# Nanobody substitutions against a RidA family protein

A phenylalanine in a loop near the N terminus is the only aromatic residue of this site on a RidA family protein from Burkholderiales. Around it, loops, strands and a helix present a mixture of aliphatic, polar and charged side chains.

Target sequence: MNLTDNQLPFSKIRSTNGLVFLSGELPIPDAGPIPDGIAPQTNLTLERIDASLRTVGLSLADVVQVTVHLARAEDFAEFNATYRKHFQTPYPTRTTVVAQLLVPGARIEITVTAAARLETEAMSDAR

Starting nanobody: QLQLVESGGGLVQAGGSLRLSCTASGGADSMGWFRQGPGKEREFVASIIWGDGKKYYVDSVKGRFTISRDNAKNTLYLQMNSLKSEDTAVYYCAAIEGYYYSSRYHWGKGTRVTVSS

A model of the two together, with the target as the first chain:
Amino acid sequence: MNLTDNQLPFSKIRSTNGLVFLSGELPIPDAGPIPDGIAPQTNLTLERIDASLRTVGLSLADVVQVTVHLARAEDFAEFNATYRKHFQTPYPTRTTVVAQLLVPGARIEITVTAAARLETEAMSDAR
Amino acid sequence: QLQLVESGGGLVQAGGSLRLSCTASGGADSMGWFRQGPGKEREFVASIIWGDGKKYYVDSVKGRFTISRDNAKNTLYLQMNSLKSEDTAVYYCAAIEGYYYSSRYHWGKGTRVTVSS
């Protein structure tokens, strides 16, 4: 019997009322250490979020709300420059704060909410 | 480590049907199907968010493919009807497993679907 994170008291992904909620994501690669530097950590974190959303047919383009926890305030400018490359207008809403993160070496954790592509539901309602 | 085992691929005539199965060795937060056609990148086909039962499909398969699950068996199904030559691909089962403070992505080995005219 394999232990999985499904034994922990939270879901990685939940959906209700046309919204998709992801648990916080960290810059943990499939293999090897957490990358050095806030820019590669930001890229990896957002790439992992995008991968999760793509398993439900969505992408970063569908994100409407973002919460960012940075380990260091001095990382904000470089984080922000890196972050903007992953999004297009209209940008999601965002909260960015400093927090002590639980995973050693991690300088960022990002939590997102996406809107399901409700165009299909809206089109079915529009006669 | 979560393991995914696909089955149900094969050769089928255009207009025909196949059902793919994917059995997971443990729980996942989401499971779905991707496919990779000759010379193409892997693309999303369909998925279920496991806790909610919410289903998602790429537009090109809507009305033809149906994703479903059996929670007791940790098994995902893809019923593929009205198959077209463009559906020819290796179909991969994929799962998201929440892992500590992050997530792991799991992929099956794939099952080949060939649609002949």

The binder is a VHH of 117 residues, numbered sequentially rather than by an antibody scheme. All structures and all shifts in binding described here are computed predictions, and none has been checked by measurement. Each design makes one substitution in the reference, the best design so far. The first reference is the starting nanobody, which cannot be placed on the target with confidence.

## CDR1 and the end of CDR3

With glutamine in place of Asp29, in the binder's CDR1, the design ranks lower. The side chain becomes longer and loses its charge, but neither version has a reliable pose to show which change matters.

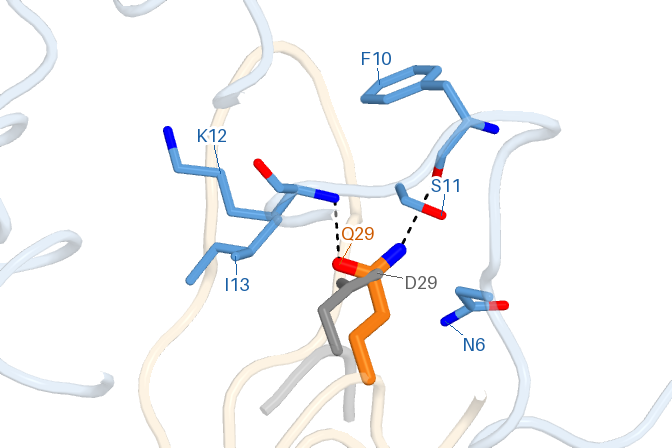
Glutamine (orange) in place of binder Asp29 (gray), with target residues in blue, including Asn6, Ser11 and Lys12. The close-ups each come from a single predicted structure, whose polar contacts are dashed; only those that persist from model to model count as bonds in the text.

Histidine in place of Asp29 also ranks lower. A mostly neutral ring replaces the small carboxylate, and the placement remains too uncertain for contacts to explain the result.

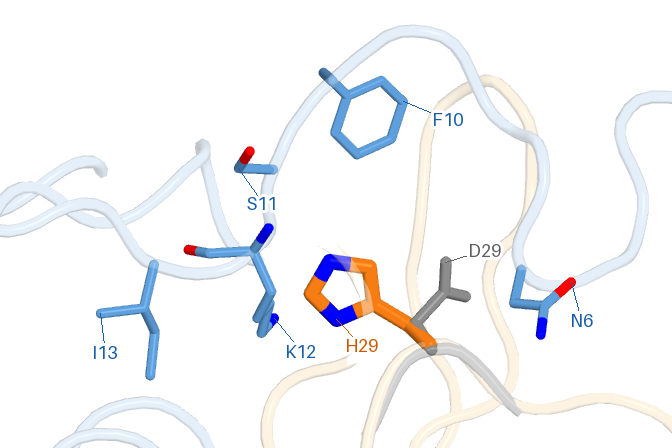
Histidine in place of Asp29 near target Asn6 and Lys12, with the old binder laid onto the new pose.

Glutamine in place of Tyr105, late in the binder's CDR3, leaves the ranking about level. Without a dependable pose for either design, this says little about the aromatic ring. The tyrosine stays.

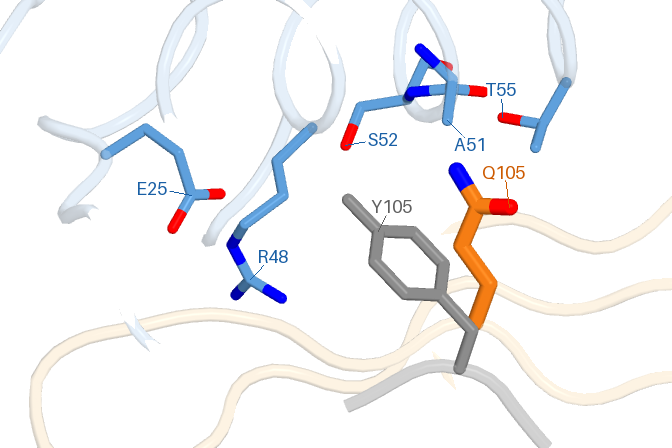
Glutamine in place of Tyr105, with target Arg48, Ala51 and Ser52.

Phenylalanine in place of Asp29 ranks below the reference. A hydrophobic ring thus joins the two polar replacements in falling short of aspartate, again with no trustworthy contacts to interpret.

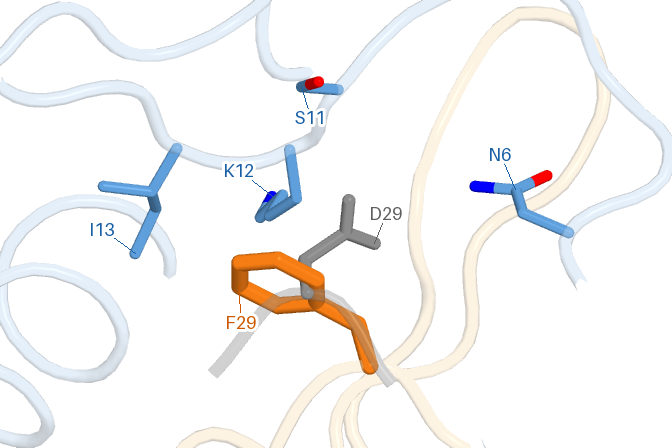
Phenylalanine in place of Asp29, with target Asn6, Ser11 and Lys12.

With leucine in place of Ser30, the next CDR1 position, the modelled interface improves greatly, and this design becomes the reference. The nanobody now adopts a confident pose, with Leu30 resting against target Ile13 on a strand and Thr55 on the helix. Its branched hydrocarbon probably fills a space between them that serine is too small and polar to occupy.

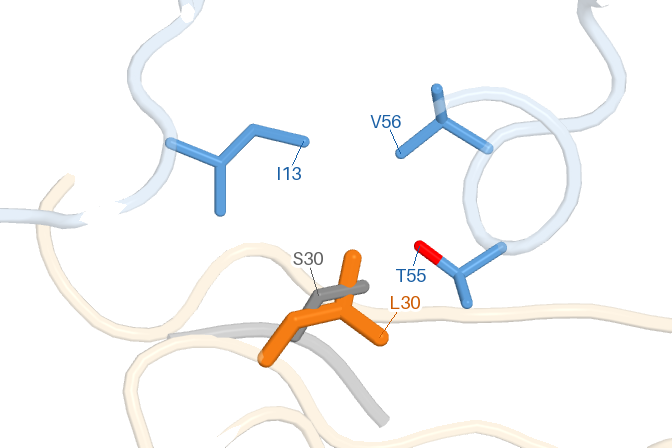
Leucine in place of Ser30, with target Ile13, Thr55 and Val56.

## The CDR2 region and the middle of CDR3

Isoleucine in place of Tyr56, at the end of the binder's CDR2, ranks lower. The tyrosine hydrogen-bonds to target Ser15 and lies against Val56, whereas the variant has no secure placement. Isoleucine keeps hydrophobic character, so the missing hydroxyl or the shorter reach may be responsible.

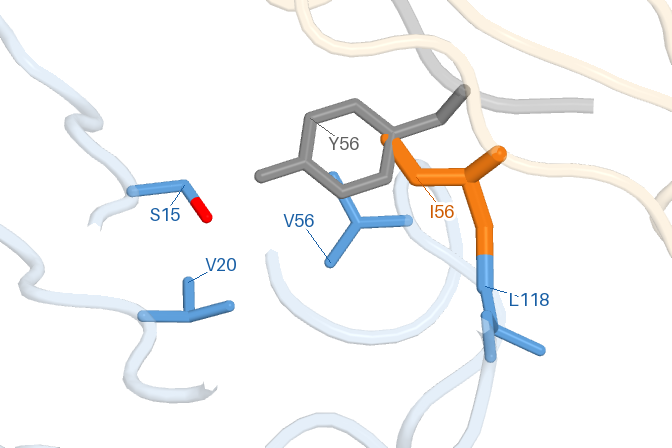
Isoleucine in place of Tyr56, with target Ser15, Val20 and Val56.

The modelled interface deteriorates sharply with aspartate in place of Tyr101 in CDR3. The ring sits against target Leu102 and Val103, and the pose becomes uncertain after the substitution. A carboxylate is probably costly to strip of water beside these nonpolar side chains.

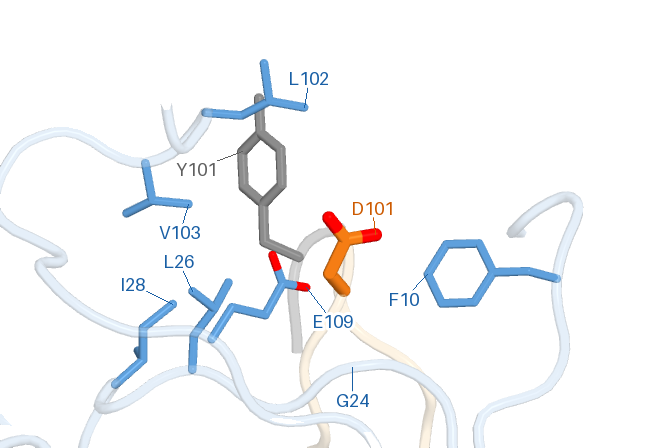
Aspartate in place of Tyr101, laid onto the earlier pose, with target Leu26, Leu102 and Val103.

Tyrosine in place of Asp52, in CDR2, ranks far lower. The aspartate forms a salt bridge with target Arg14 and a hydrogen bond to the backbone of Ser15. A bulky, neutral phenol cannot reproduce that charge pairing, which may be why the variant has no reliable pose.

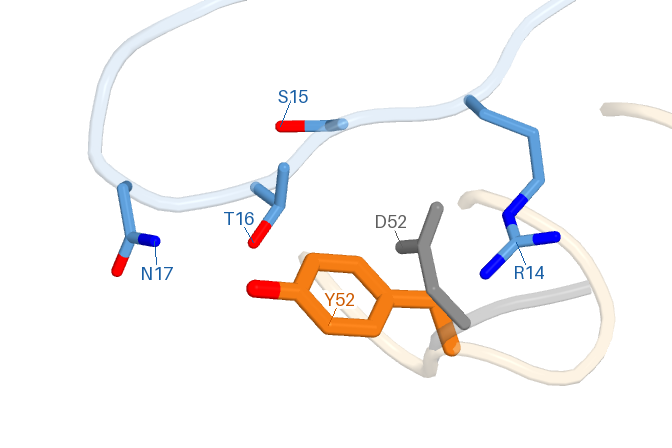
Tyrosine in place of Asp52, with target Arg14 and Ser15.

## Binder loops along the target's N-terminal region

Serine in place of Gly27, in CDR1, makes little difference to the ranking and is not carried forward. Glycine grazes target Leu3, and serine only brushes Asn6, as expected of a position at the rim of the interface.

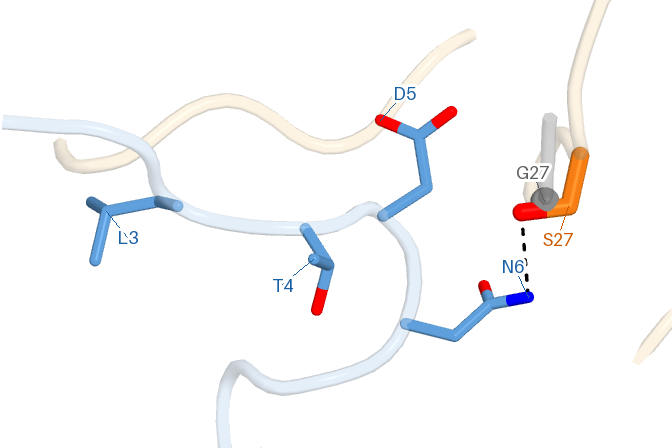
Serine in place of Gly27, with target Leu3 through Asn6.

Proline in place of Leu30 ranks far below the reference. Leucine's packing against target Ile13 and Thr55 gives way to an uncertain placement. Although nonpolar, proline has less reach and restricts the backbone, and either property could spoil the fit.

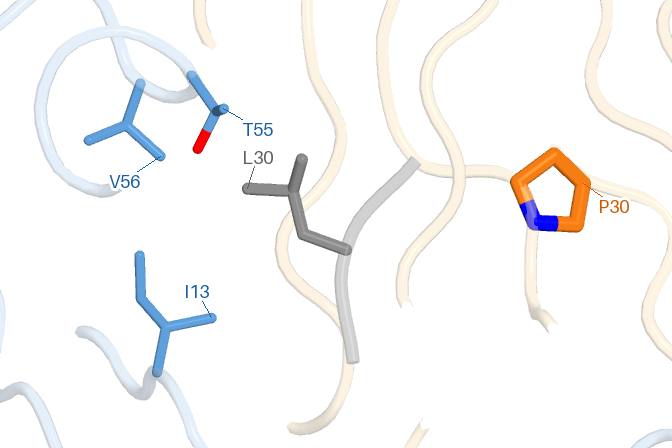
Proline in place of Leu30, laid onto the earlier pose, with target Ile13, Thr55 and Val56.

With arginine in place of Tyr56, the modelled interface deteriorates severely. No dependable pose remains to show anything replacing the contacts with target Ser15 and Val56. Since both an aliphatic residue and a charged hydrogen-bond donor fall short, the position seems to favor tyrosine's combination of ring and hydroxyl.

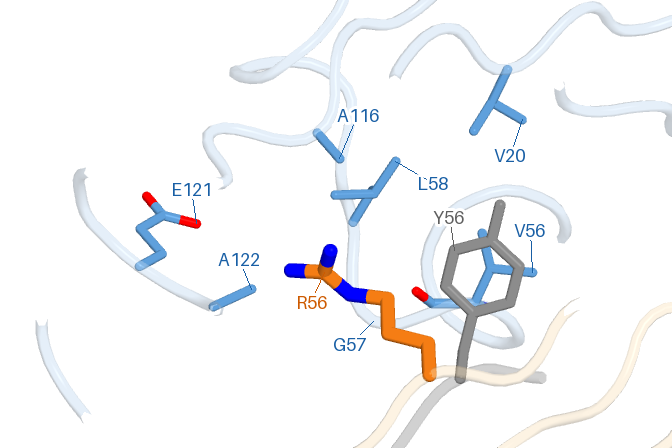
Arginine in place of Tyr56, with target Val20, Val56 and Gly57.

Tyrosine in place of Asp29 ranks much lower. The reference now shows the aspartate hydrogen-bonding to target Asn6 and the Lys12 backbone while nestling against that lysine. The variant cannot be placed confidently. All four replacements tried are larger and lack the negative charge, suggesting a preference for a compact carboxylate without separating size from charge.

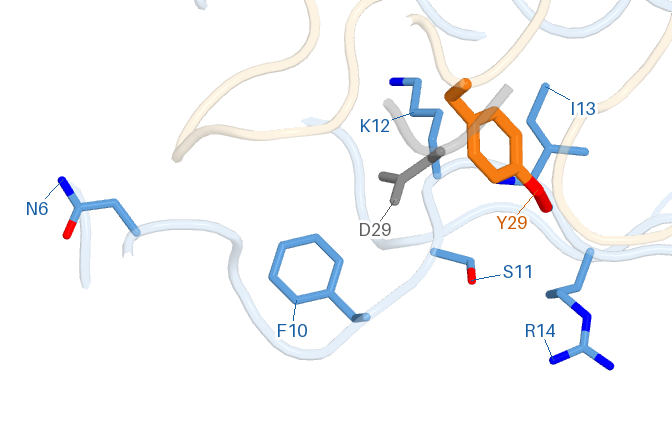
Tyrosine in place of Asp29, with target Asn6, Phe10 and Lys12.

Arginine in place of Tyr101 likewise ranks far lower. The pose that holds the ring against target Leu102 and Val103 is no longer predicted with confidence. Charges of both signs fare badly here, consistent with a hydrophobic patch that offers neither a good partner.

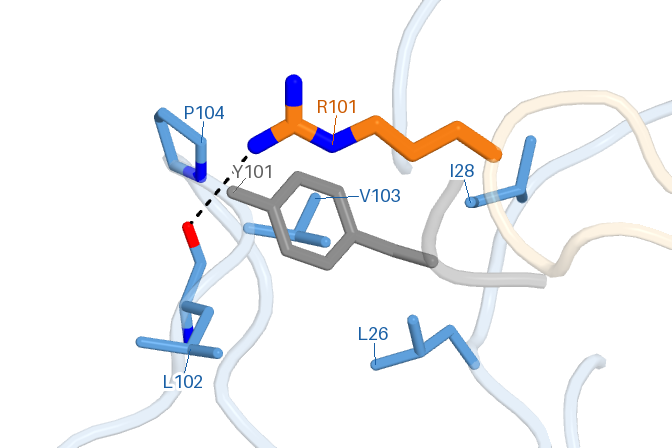
Arginine in place of Tyr101, with target Leu26, Leu102 and Val103.

Serine in place of Lys54, in CDR2, ranks far higher and becomes the reference, with Leu30 retained. Lysine lies against target Ser15, which serine hardly reaches. Elsewhere, binder Asp52 gains packing against Ser15, while binder Ser103 loses its packing against Lys12. Removing a long cation may let Asp52 settle more closely beside the strand bearing Arg14, although these modest shifts do not fully explain so large a gain.

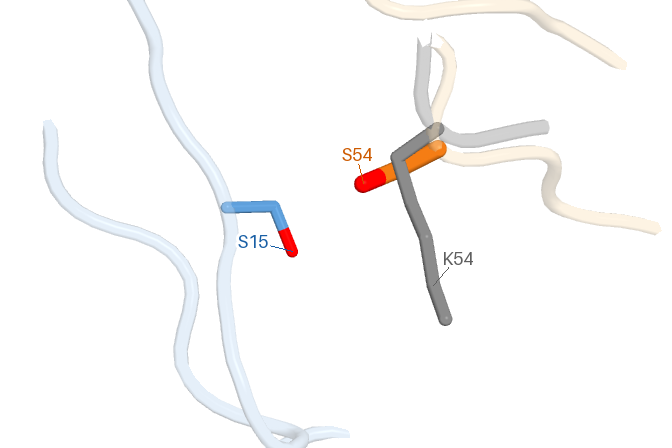
Serine in place of Lys54, with target Ser15.

## CDR3 and the face toward the target's helix

With glycine in place of Tyr101, the ranking is essentially unchanged, and the reference keeps tyrosine. In this background the ring contacts target Met1, Leu26, Leu102 and Val103. Glycine only skims Phe10, Leu26 and Ile28, and binder Asp29 loses its hydrogen bond to the Lys12 backbone. The contacts do not explain this tolerance. It suggests that aspartate and arginine suffer more from what they introduce than from losing the ring, though both are compared with an earlier reference.

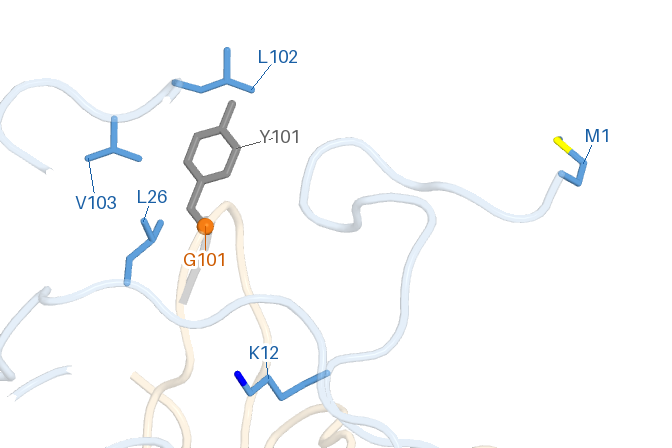
Glycine in place of Tyr101, with target Met1, Leu26, Leu102 and Val103.

Tyrosine in place of Ser47, in the framework just before CDR2, ranks much lower. Serine hydrogen-bonds to the backbone of target Thr55, and the variant lacks a convincing pose. Tyrosine carries its hydroxyl much farther out, on a ring that probably cannot fit so near the helix.

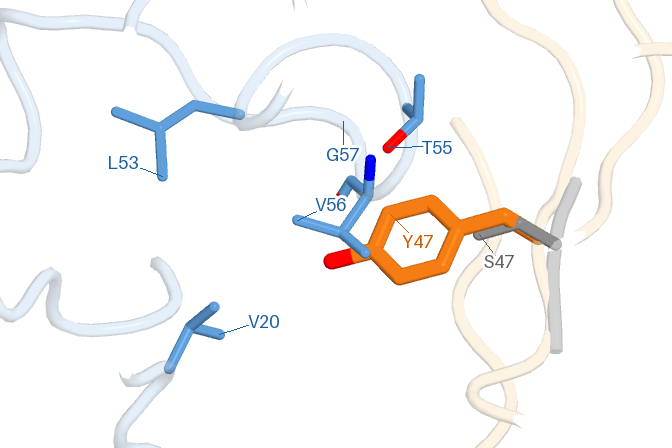
Tyrosine in place of Ser47, laid onto the earlier pose, with target Thr55, Val56 and Gly57.

Asparagine in place of Leu30 makes the modelled interface deteriorate greatly. Packing against target Ile13 and Thr55 is exchanged for hydrogen bonds to the side chain and backbone of Thr55. Binder Ser103 regains contact with Lys12, but binder Ser102 loses its backbone hydrogen bond to that lysine, and Tyr105 no longer packs against target Ser52. Asparagine is close to leucine in size, so the new polar bonds appear to be poor compensation for nonpolar packing.

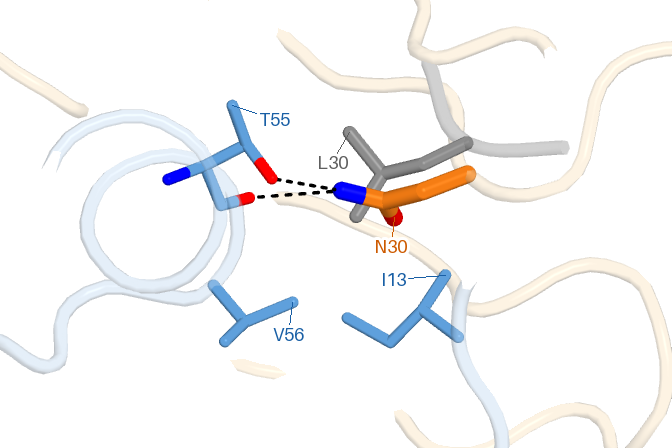
Asparagine in place of Leu30, with target Ile13, Thr55 and Val56.

Glycine in place of Tyr99, in CDR3, ranks higher and is carried forward. The tyrosine makes only glancing contact with target Leu3 and Asn6, whereas glycine forms a backbone-to-backbone hydrogen bond with Leu8. Binder Ser102 loses its backbone bond to Lys12. Less bulk and more flexibility plausibly let CDR3 approach the target's loop directly.

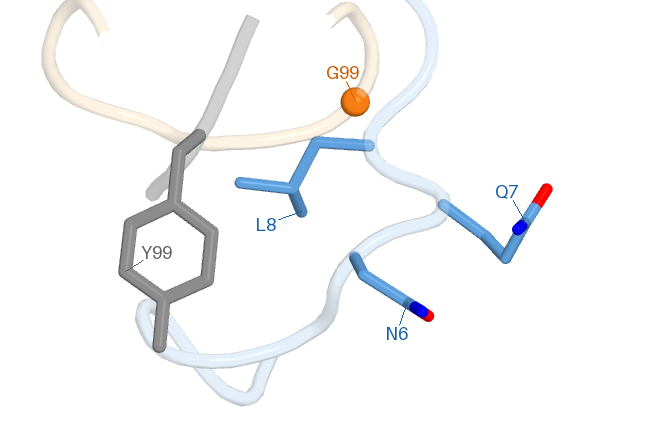
Glycine in place of Tyr99 near target Asn6, Gln7 and Leu8, with the old binder laid onto the new pose.

## The interface as a whole

The best design combines Leu30, Ser54 and Gly99. It ranks far higher than the start and has a confidently predicted interface.

Final nanobody: QLQLVESGGGLVQAGGSLRLSCTASGGADLMGWFRQGPGKEREFVASIIWGDGSKYYVDSVKGRFTISRDNAKNTLYLQMNSLKSEDTAVYYCAAIEGGYYSSRYHWGKGTRVTVSS

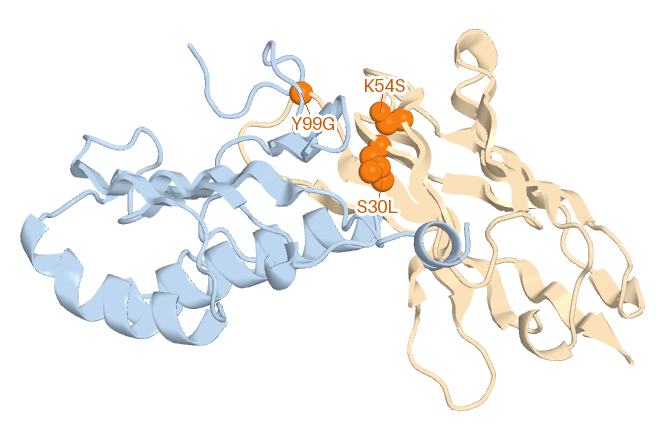
The final complex, with the target pale blue, the binder pale orange and the side chains that differ from the start as orange spheres.

The predictions favor a binder that spans the target's strand at Ile13 to Ser15 and its helix around Thr55. Leucine at binder position 30 supplies nonpolar packing between them, and a small serine at 47 bonds to the helix backbone. Aspartate is preferred at 29, beside target Lys12, and at 52, opposite Arg14. Tyrosine at 56 offers a hydroxyl to Ser15 and a ring to Val56.

Small residues are favored at two other binder positions, serine at 54 and glycine at 99. Tyr101 covers a hydrophobic patch that includes target Phe10, yet glycine is tolerated there. Tyr105 lies along the helix, but its importance is untested in a confident pose.

For predicted binding, the things to avoid are charge at binder position 101, proline or a polar side chain at 30, larger replacements at 29, 47 and 52, and loss of the tyrosine at 56.